Q: The target is a bacterial cysteine-rich CPCC domain-containing protein: MEKSDKSEEDKLQCPCCDYFTLEKRGGYDICPICFWEDDGMDLNTIDNHSGPNHMTLREGRLNFIKLGACDLSMIKNVLNASERKNFRFEKRVS

The starting nanobody is: EVQLVESGGGLVQPGGSLRLSCAASGFTFSRSLMSWVRQAPGKGLEWVATIFPDGIDKDYVDSVKGRFTISRDNAKKSLYLQMNSLRAEDTAVYYCAKTHKPNYEILSRGQGTLVTVSS

In silico complex, binder last:
């Protein structure tokens, strides 16, 4: 019997919070962990303005670390710390 | 591709009700802000309502508050608009839309469904 990976482990990494939450990149999916709207930006464009998020990715990443969401107004919409444990995480540096 | 197909429009008398539906495909519905927008004859697009991915947080334009209810079923990839106490000024083509935060700008929309409220 082939060991199967769970569907959660096929997810792609959110550029804002580093959790693997996205089904695809660049499709404007909203990350449930940090509420970043994925317009396709990543660390190589970290200082470009993200129209959907009204900030740079650098700002969004800092906000997540400090506030728990990419934007203070979205804190009520994100998963709590316990729910985050259901997602793979690999910290990246900019 | 993103596909959004609206249904449920029709002719109704003032004070009546209609329920609009939208079938979505080609994107991650459960991870998207979804909106209804409408276009009255001879006018521009008007934002009507938005529902957040979890189905709990909702926003409405003031003119429909208390009369319209937006809802979603993430398992069925479907968006709904329950319209009660309809008025002549609600006459429009209604569009299901995948939208951005925070201004609910339209990414994609369907072809629309016509709602006519005849006085």
């Amino acid at each position: 019997m082939e060991k199967s990976d769970k569907s959660e482990e096929d997810k792609l990494q959110c550029p804002c919070c580093d959790y693997f939450t996205l089904e695809k990149r660049g499709g404007y999916d909203i990350c449930p962990i940090c509420f970043w709207e994925d317009d396709g930006m990543d660390l190589n464009t970290i200082d470009n303005h993200s129209g959907p998020n009204h900030m740079t990715l650098r700002e969004g990443r800092l906000n997540f670390i400090k506030l728990g969401a990419c934007d203070l107004s979205m804190i009520k919409n994100v998963l709590n710390a316990s729910e985050r444990k259901n997602f793979r995480f690999e910290k990246r540096v900019s | 591709e993103v596909q959004l197909v609206e249904s449920g429009g029709g002719l109704v008398q003032p004070g009546g009700s209609l329920r609009l539906s939208c079938a979505a495909s080609g994107f991650t519905f459960s991870r998207s802000l979804m909106s209804w927008v409408r276009q009255a004859p001879g006018k521009g697009l008007e934002w009507v309502a938005t529902i957040f991915p979890d189905g709990i947080d909702k926003d409405y334009v003031d003119s429909v508050k208390g009369r319209f209810t937006i809802s979603r079923d993430n398992a069925k990839k479907s968006l709904y608009l329950q319209m009660n106490s309809l008025r002549a000024e609600d006459t429009a083509v209604y569009y299901c839309a995948k939208t951005h935060k925070p201004n609910y700008e339209i990414l994609s929309r369907g072809q629309g469904t016509l709602v006519t409220v005849s006085s």

A: Every structure and outcome here comes from computational prediction, with no binding measured.

Q: Numbering sequentially along each chain, does H100W in the nanobody's CDR3 improve or worsen binding?

A: It worsens predicted binding. His100 hydrogen-bonds to target Glu37 and rests against target Tyr28 and Pro52. With tryptophan, no reliable binding arrangement emerges, perhaps because this spot needs histidine's compact, polar ring.

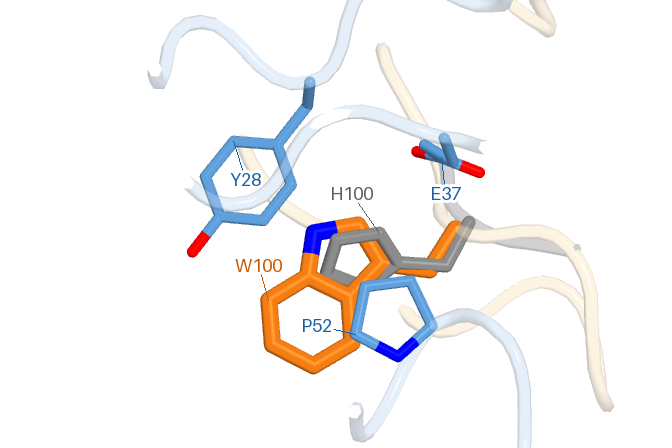
H100W beside target Tyr28, Glu37 and Pro52, with the old side chain gray, the new one orange and target residues blue. Throughout, dashed lines are the polar contacts of just the one model drawn; the description keeps to bonds found in a majority of the models.

Q: Does P53V in CDR2 improve affinity?

A: No, predicted affinity drops sharply. The binder's Pro53 lies against target Phe35, and the valine variant cannot be placed with confidence. Proline's rigidity may hold this loop in shape.

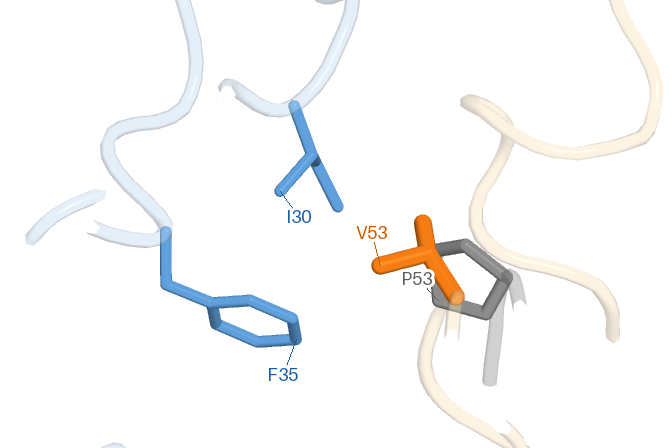
P53V with target Ile30 and Phe35.

Q: Should R31E in CDR1 keep, gain or lose binding?

A: It is likely to lose binding. Arg31 contacts target Asp29 and Pro32 and hydrogen-bonds to the target backbone at Thr21 and, through its own backbone, Ile30. Glutamate leaves the complex uncertain. It removes a like-charge pairing with target Lys11, but may be repelled by Asp29.

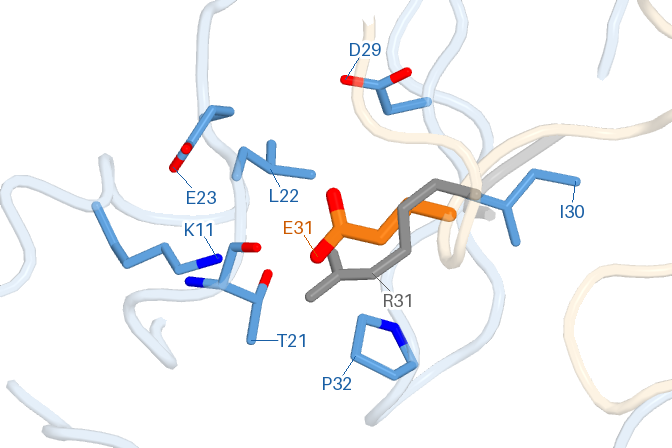
R31E among target Lys11, Thr21, Asp29, Ile30 and Pro32.

Q: Does L107I in CDR3 help or hurt?

A: It greatly helps predicted binding, making this variant the incumbent, the design that further mutations build on. Both side chains touch target Tyr28. Binder Lys101 gains contacts with target Ile30 and Glu37, while target Pro52 trades binder His100 for Pro102. Isoleucine's branching near the backbone may reseat the loop.

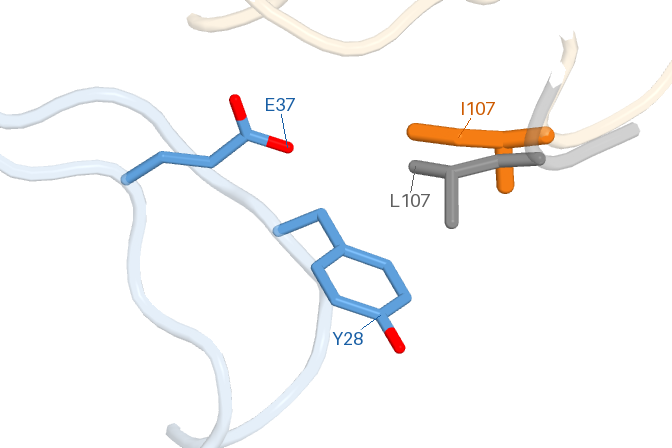
L107I with target Tyr28 and Glu37.

Q: Does D57L in CDR2 raise affinity?

A: No, computed affinity falls steeply. The incumbent's Asp57 forms a salt bridge with target Lys76 and a hydrogen bond with target Asn77, whereas leucine only grazes Asn77. A wholly nonpolar side chain may suit this polar patch poorly.

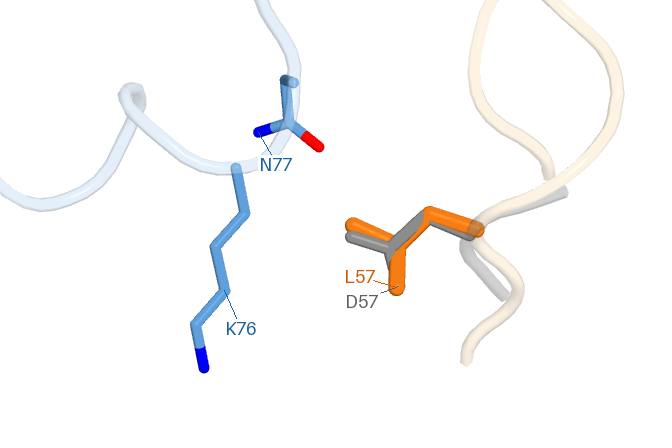
D57L with target Lys76 and Asn77.

Q: What is expected of T28N in CDR1?

A: It is likely to lose binding. Thr28 hydrogen-bonds to target Asp29, while asparagine merely brushes that residue and target Glu23. Its polar group probably sits at the wrong reach or angle.

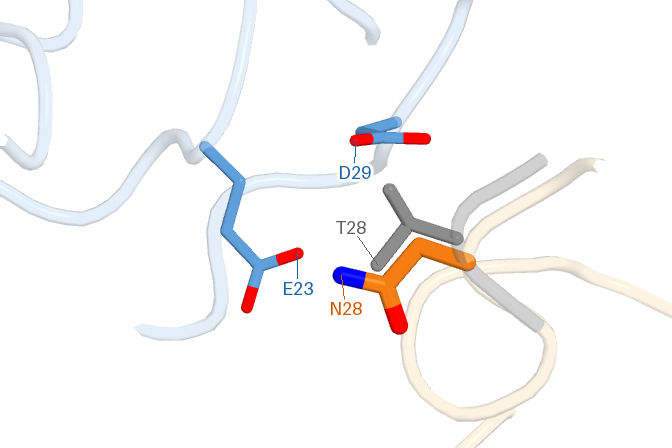
T28N with target Glu23 and Asp29.

Q: Does F52Y in CDR2 improve or worsen binding?

A: Neither; the prediction looks neutral, so the binder keeps Phe52. Either ring sits against target Phe35 and Asn77, and the hydroxyl adds no evident interaction.

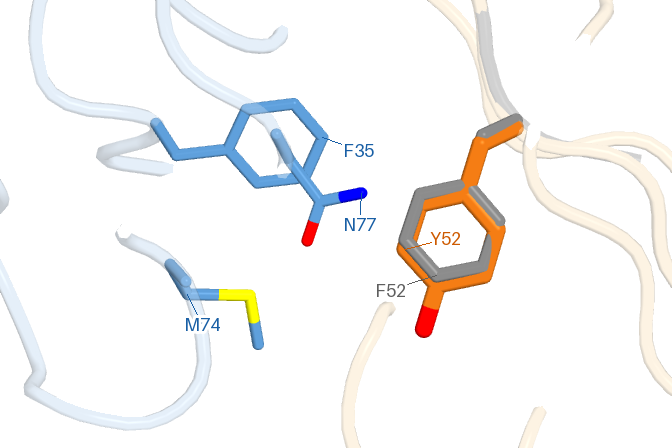
F52Y with target Phe35, Met74 and Asn77.

Q: Does H100K strengthen affinity?

A: No, modelled affinity drops a long way. Lysine touches and hydrogen-bonds to target Tyr28 but gives up histidine's bond to target Glu37. Among other shifts, binder Lys101 loses its bond to the backbone of target Phe35. Together with the tryptophan result, this suggests a specific fit for histidine.

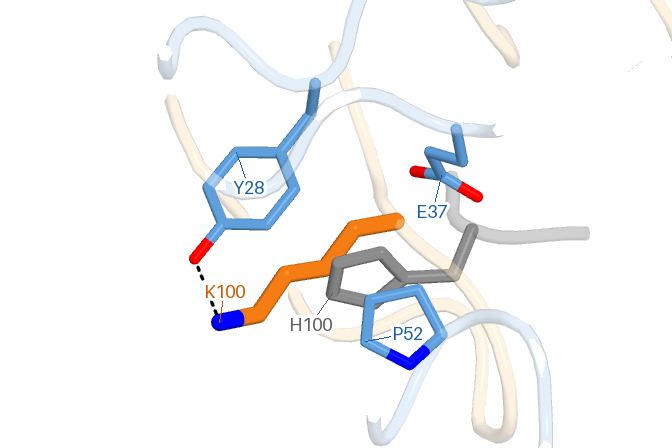
H100K with target Tyr28, Glu37 and Pro52.

Q: Would P102Y in CDR3 keep, gain or lose binding?

A: It is predicted to gain binding, and joins L107I in the incumbent. Proline touches target Pro52 and His54; tyrosine spreads across target Asn53, His54 and Met74 and hydrogen-bonds to target Asp71. That longer reach may explain the gain, though other contacts shift too, with target Phe35 now touching binder Leu33.

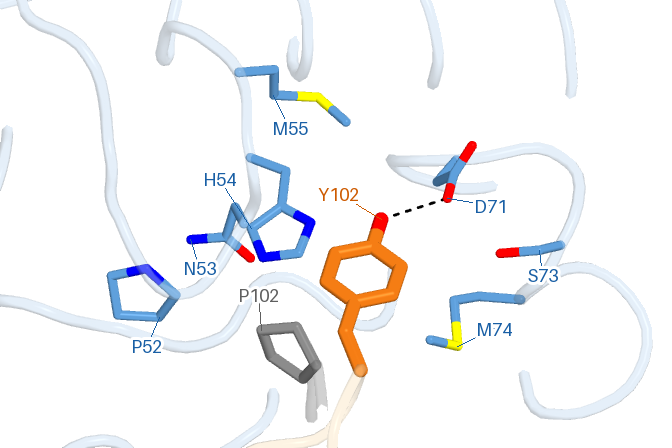
P102Y among target Pro52, Asn53, His54, Asp71 and Met74.

Q: Is binding better or worse with S30T in CDR1?

A: Neither, by prediction, so Ser30 stays. Serine and threonine both lack a lasting contact with the target here.

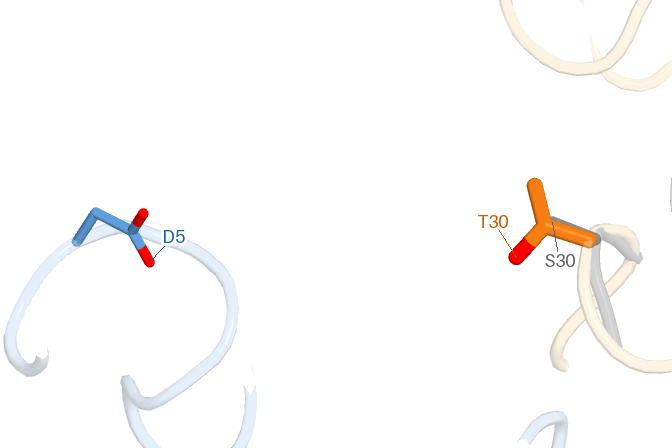
S30T with target Asp5.

Q: Does L33N in CDR1 improve affinity?

A: No, predicted affinity drops. Leu33 covers target Ile30 and Phe35, whereas asparagine keeps only Ile30, and binder Phe52 loses touch with target Asn77. An amide is probably a poor partner for the hydrophobic Ile30 and Phe35 patch.

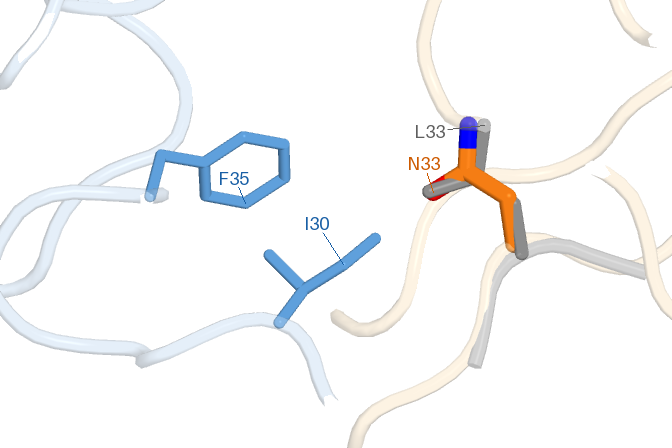
L33N with target Ile30 and Phe35.

Q: How should binding fare with L33M?

A: It is likely to hold, and the incumbent stands. Methionine also keeps target Ile30 and loses Phe35, which suggests that hydrophobic character matters more here than that particular contact.

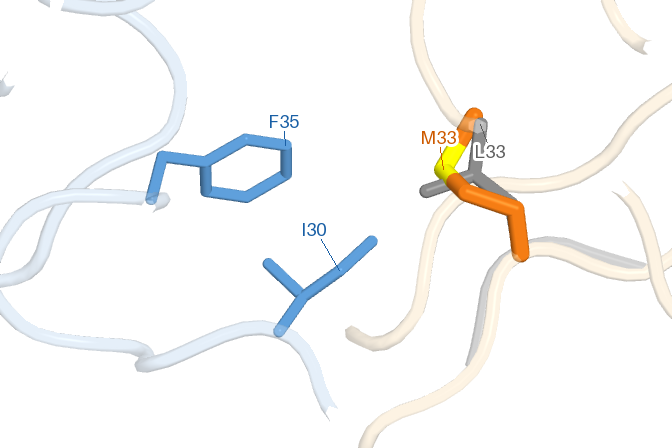
L33M with target Ile30 and Phe35.

Q: Does Y102F help or hurt?

A: Neither; it is computed to be neutral, and Tyr102 remains. Phenylalanine still touches target Asn53, His54, Asp71 and Met74, so tyrosine's hydrogen bond to Asp71 appears dispensable.

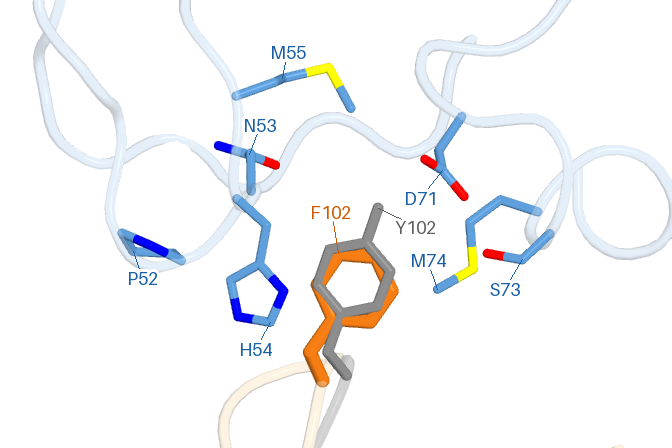
Y102F among target Asn53, His54, Asp71 and Met74.

Q: Does Y102K increase affinity?

A: No, predicted affinity is steady, and tyrosine stays. Lysine keeps target His54 and forms a salt bridge with target Asp71, which may offset the lost contacts with target Asn53 and Met74.

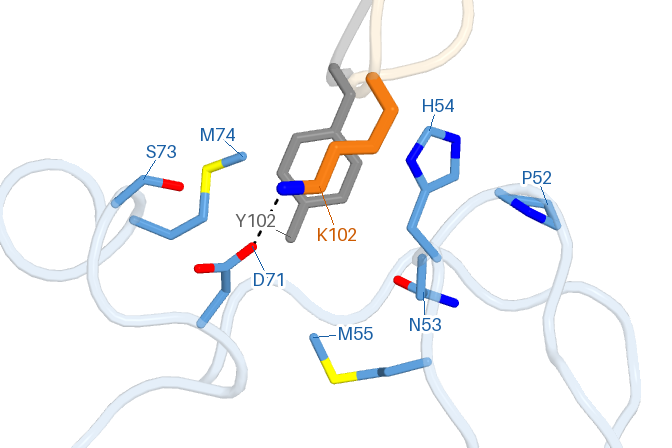
Y102K among target Asn53, His54, Asp71 and Met74.

Q: Is D57N expected to keep, gain or lose binding?

A: It is likely to keep it, leaving the incumbent unchanged. Asparagine retains the hydrogen bond to target Asn77 without the salt bridge to target Lys76, so the charge seems optional. Elsewhere, binder Asn74 picks up a contact with target Glu2.

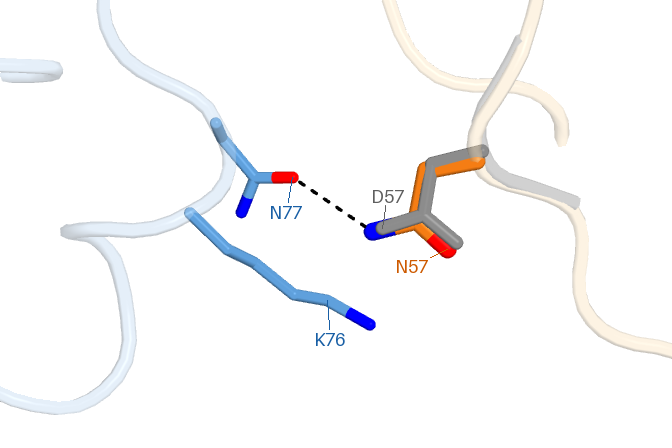
D57N with target Lys76 and Asn77.

Q: With Tyr102 now present, does F52Y improve or worsen binding?

A: The prediction is again neutral. Both rings meet target Phe35 and Asn77, as in the earlier round, and the binder retains Phe52.

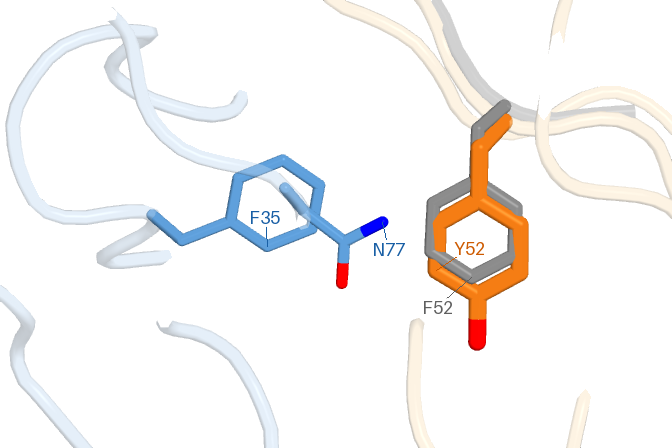
F52Y with target Phe35 and Asn77.

Q: Do L33M, E105P and I106V together improve affinity?

A: Yes, predicted affinity improves, and all three enter the incumbent. Met33 touches target Ile30 and Phe35, as leucine does, and CDR3 positions 105 and 106 have no stable target contact before or after. The contacts therefore do not explain the gain. Since L33M alone is neutral, a change in loop shape or stiffness is plausible, but no single mutation can take the credit.

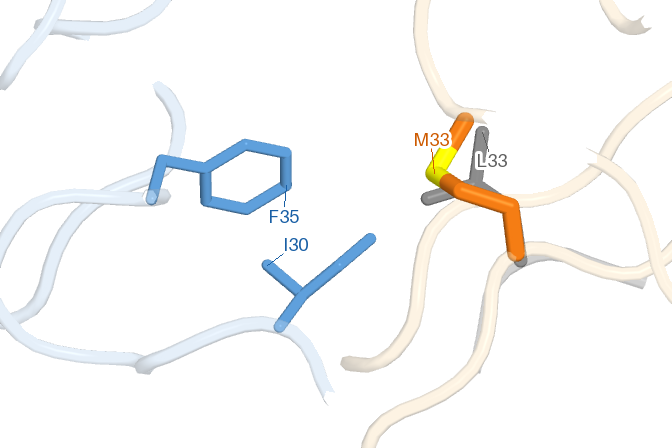
L33M with target Ile30 and Phe35.

Q: Would D57Y keep, gain or lose binding?

A: It is expected to keep it, and Asp57 stays. Tyrosine gives up the bonds to target Lys76 and Asn77 and only skims the latter, much as leucine does. Losing those bonds thus cannot by itself explain leucine's large penalty; tyrosine's polar hydroxyl or the changed incumbent may make the difference.

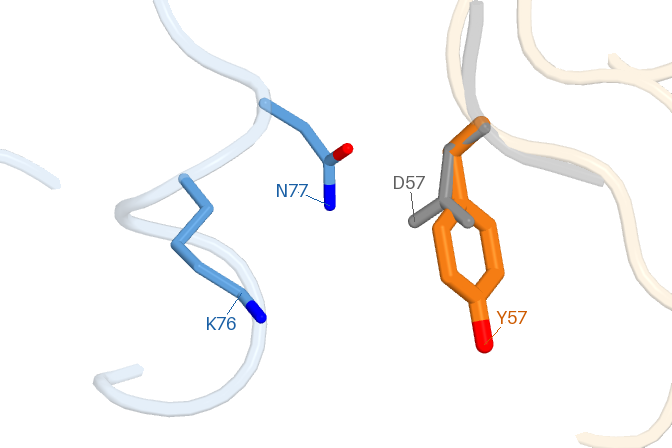
D57Y with target Lys76 and Asn77.

Q: Which design is best overall?

A: The incumbent carrying L33M, P102Y, E105P, I106V and L107I has a confidently modelled interface and is predicted to bind far better than the starting nanobody: EVQLVESGGGLVQPGGSLRLSCAASGFTFSRSMMSWVRQAPGKGLEWVATIFPDGIDKDYVDSVKGRFTISRDNAKKSLYLQMNSLRAEDTAVYYCAKTHKYNYPVISRGQGTLVTVSS

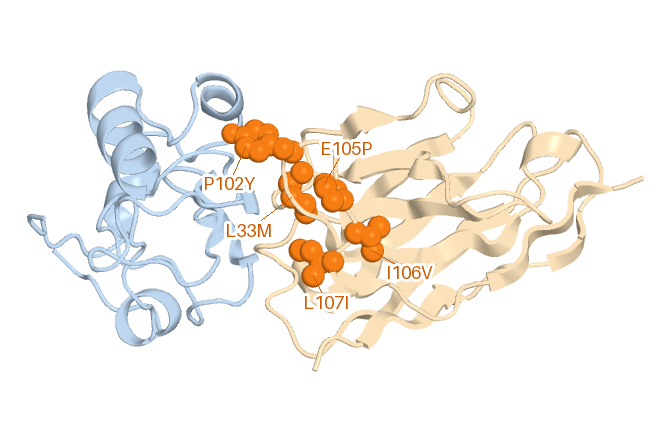
The final complex, with the target pale blue, the binder pale orange and side chains that differ from the start as orange spheres.

Q: What does this target want from a binder?

A: In CDR3, the predictions favor His100 against target Glu37, Ile107 against target Tyr28, and a side chain at 102 that reaches target His54 and Asp71, whether aromatic or lysine. Binder Lys98 and Lys101 hydrogen-bond to the target backbone, though no round tests them.

In CDR1 and CDR2, they favor covering target Ile30 and Phe35 with leucine or methionine at 33, an aromatic ring at 52 and proline at 53, while binder Thr28 and Arg31 supply hydrogen bonds around target Asp29. Binder position 57 accepts aspartate, asparagine or tyrosine. Pro105 and Val106 are favored in combination with Met33, despite making no steady contact.

The predictions argue against tryptophan or lysine at 100, valine at 53, glutamate at 31, asparagine at 28 or 33, and leucine at 57.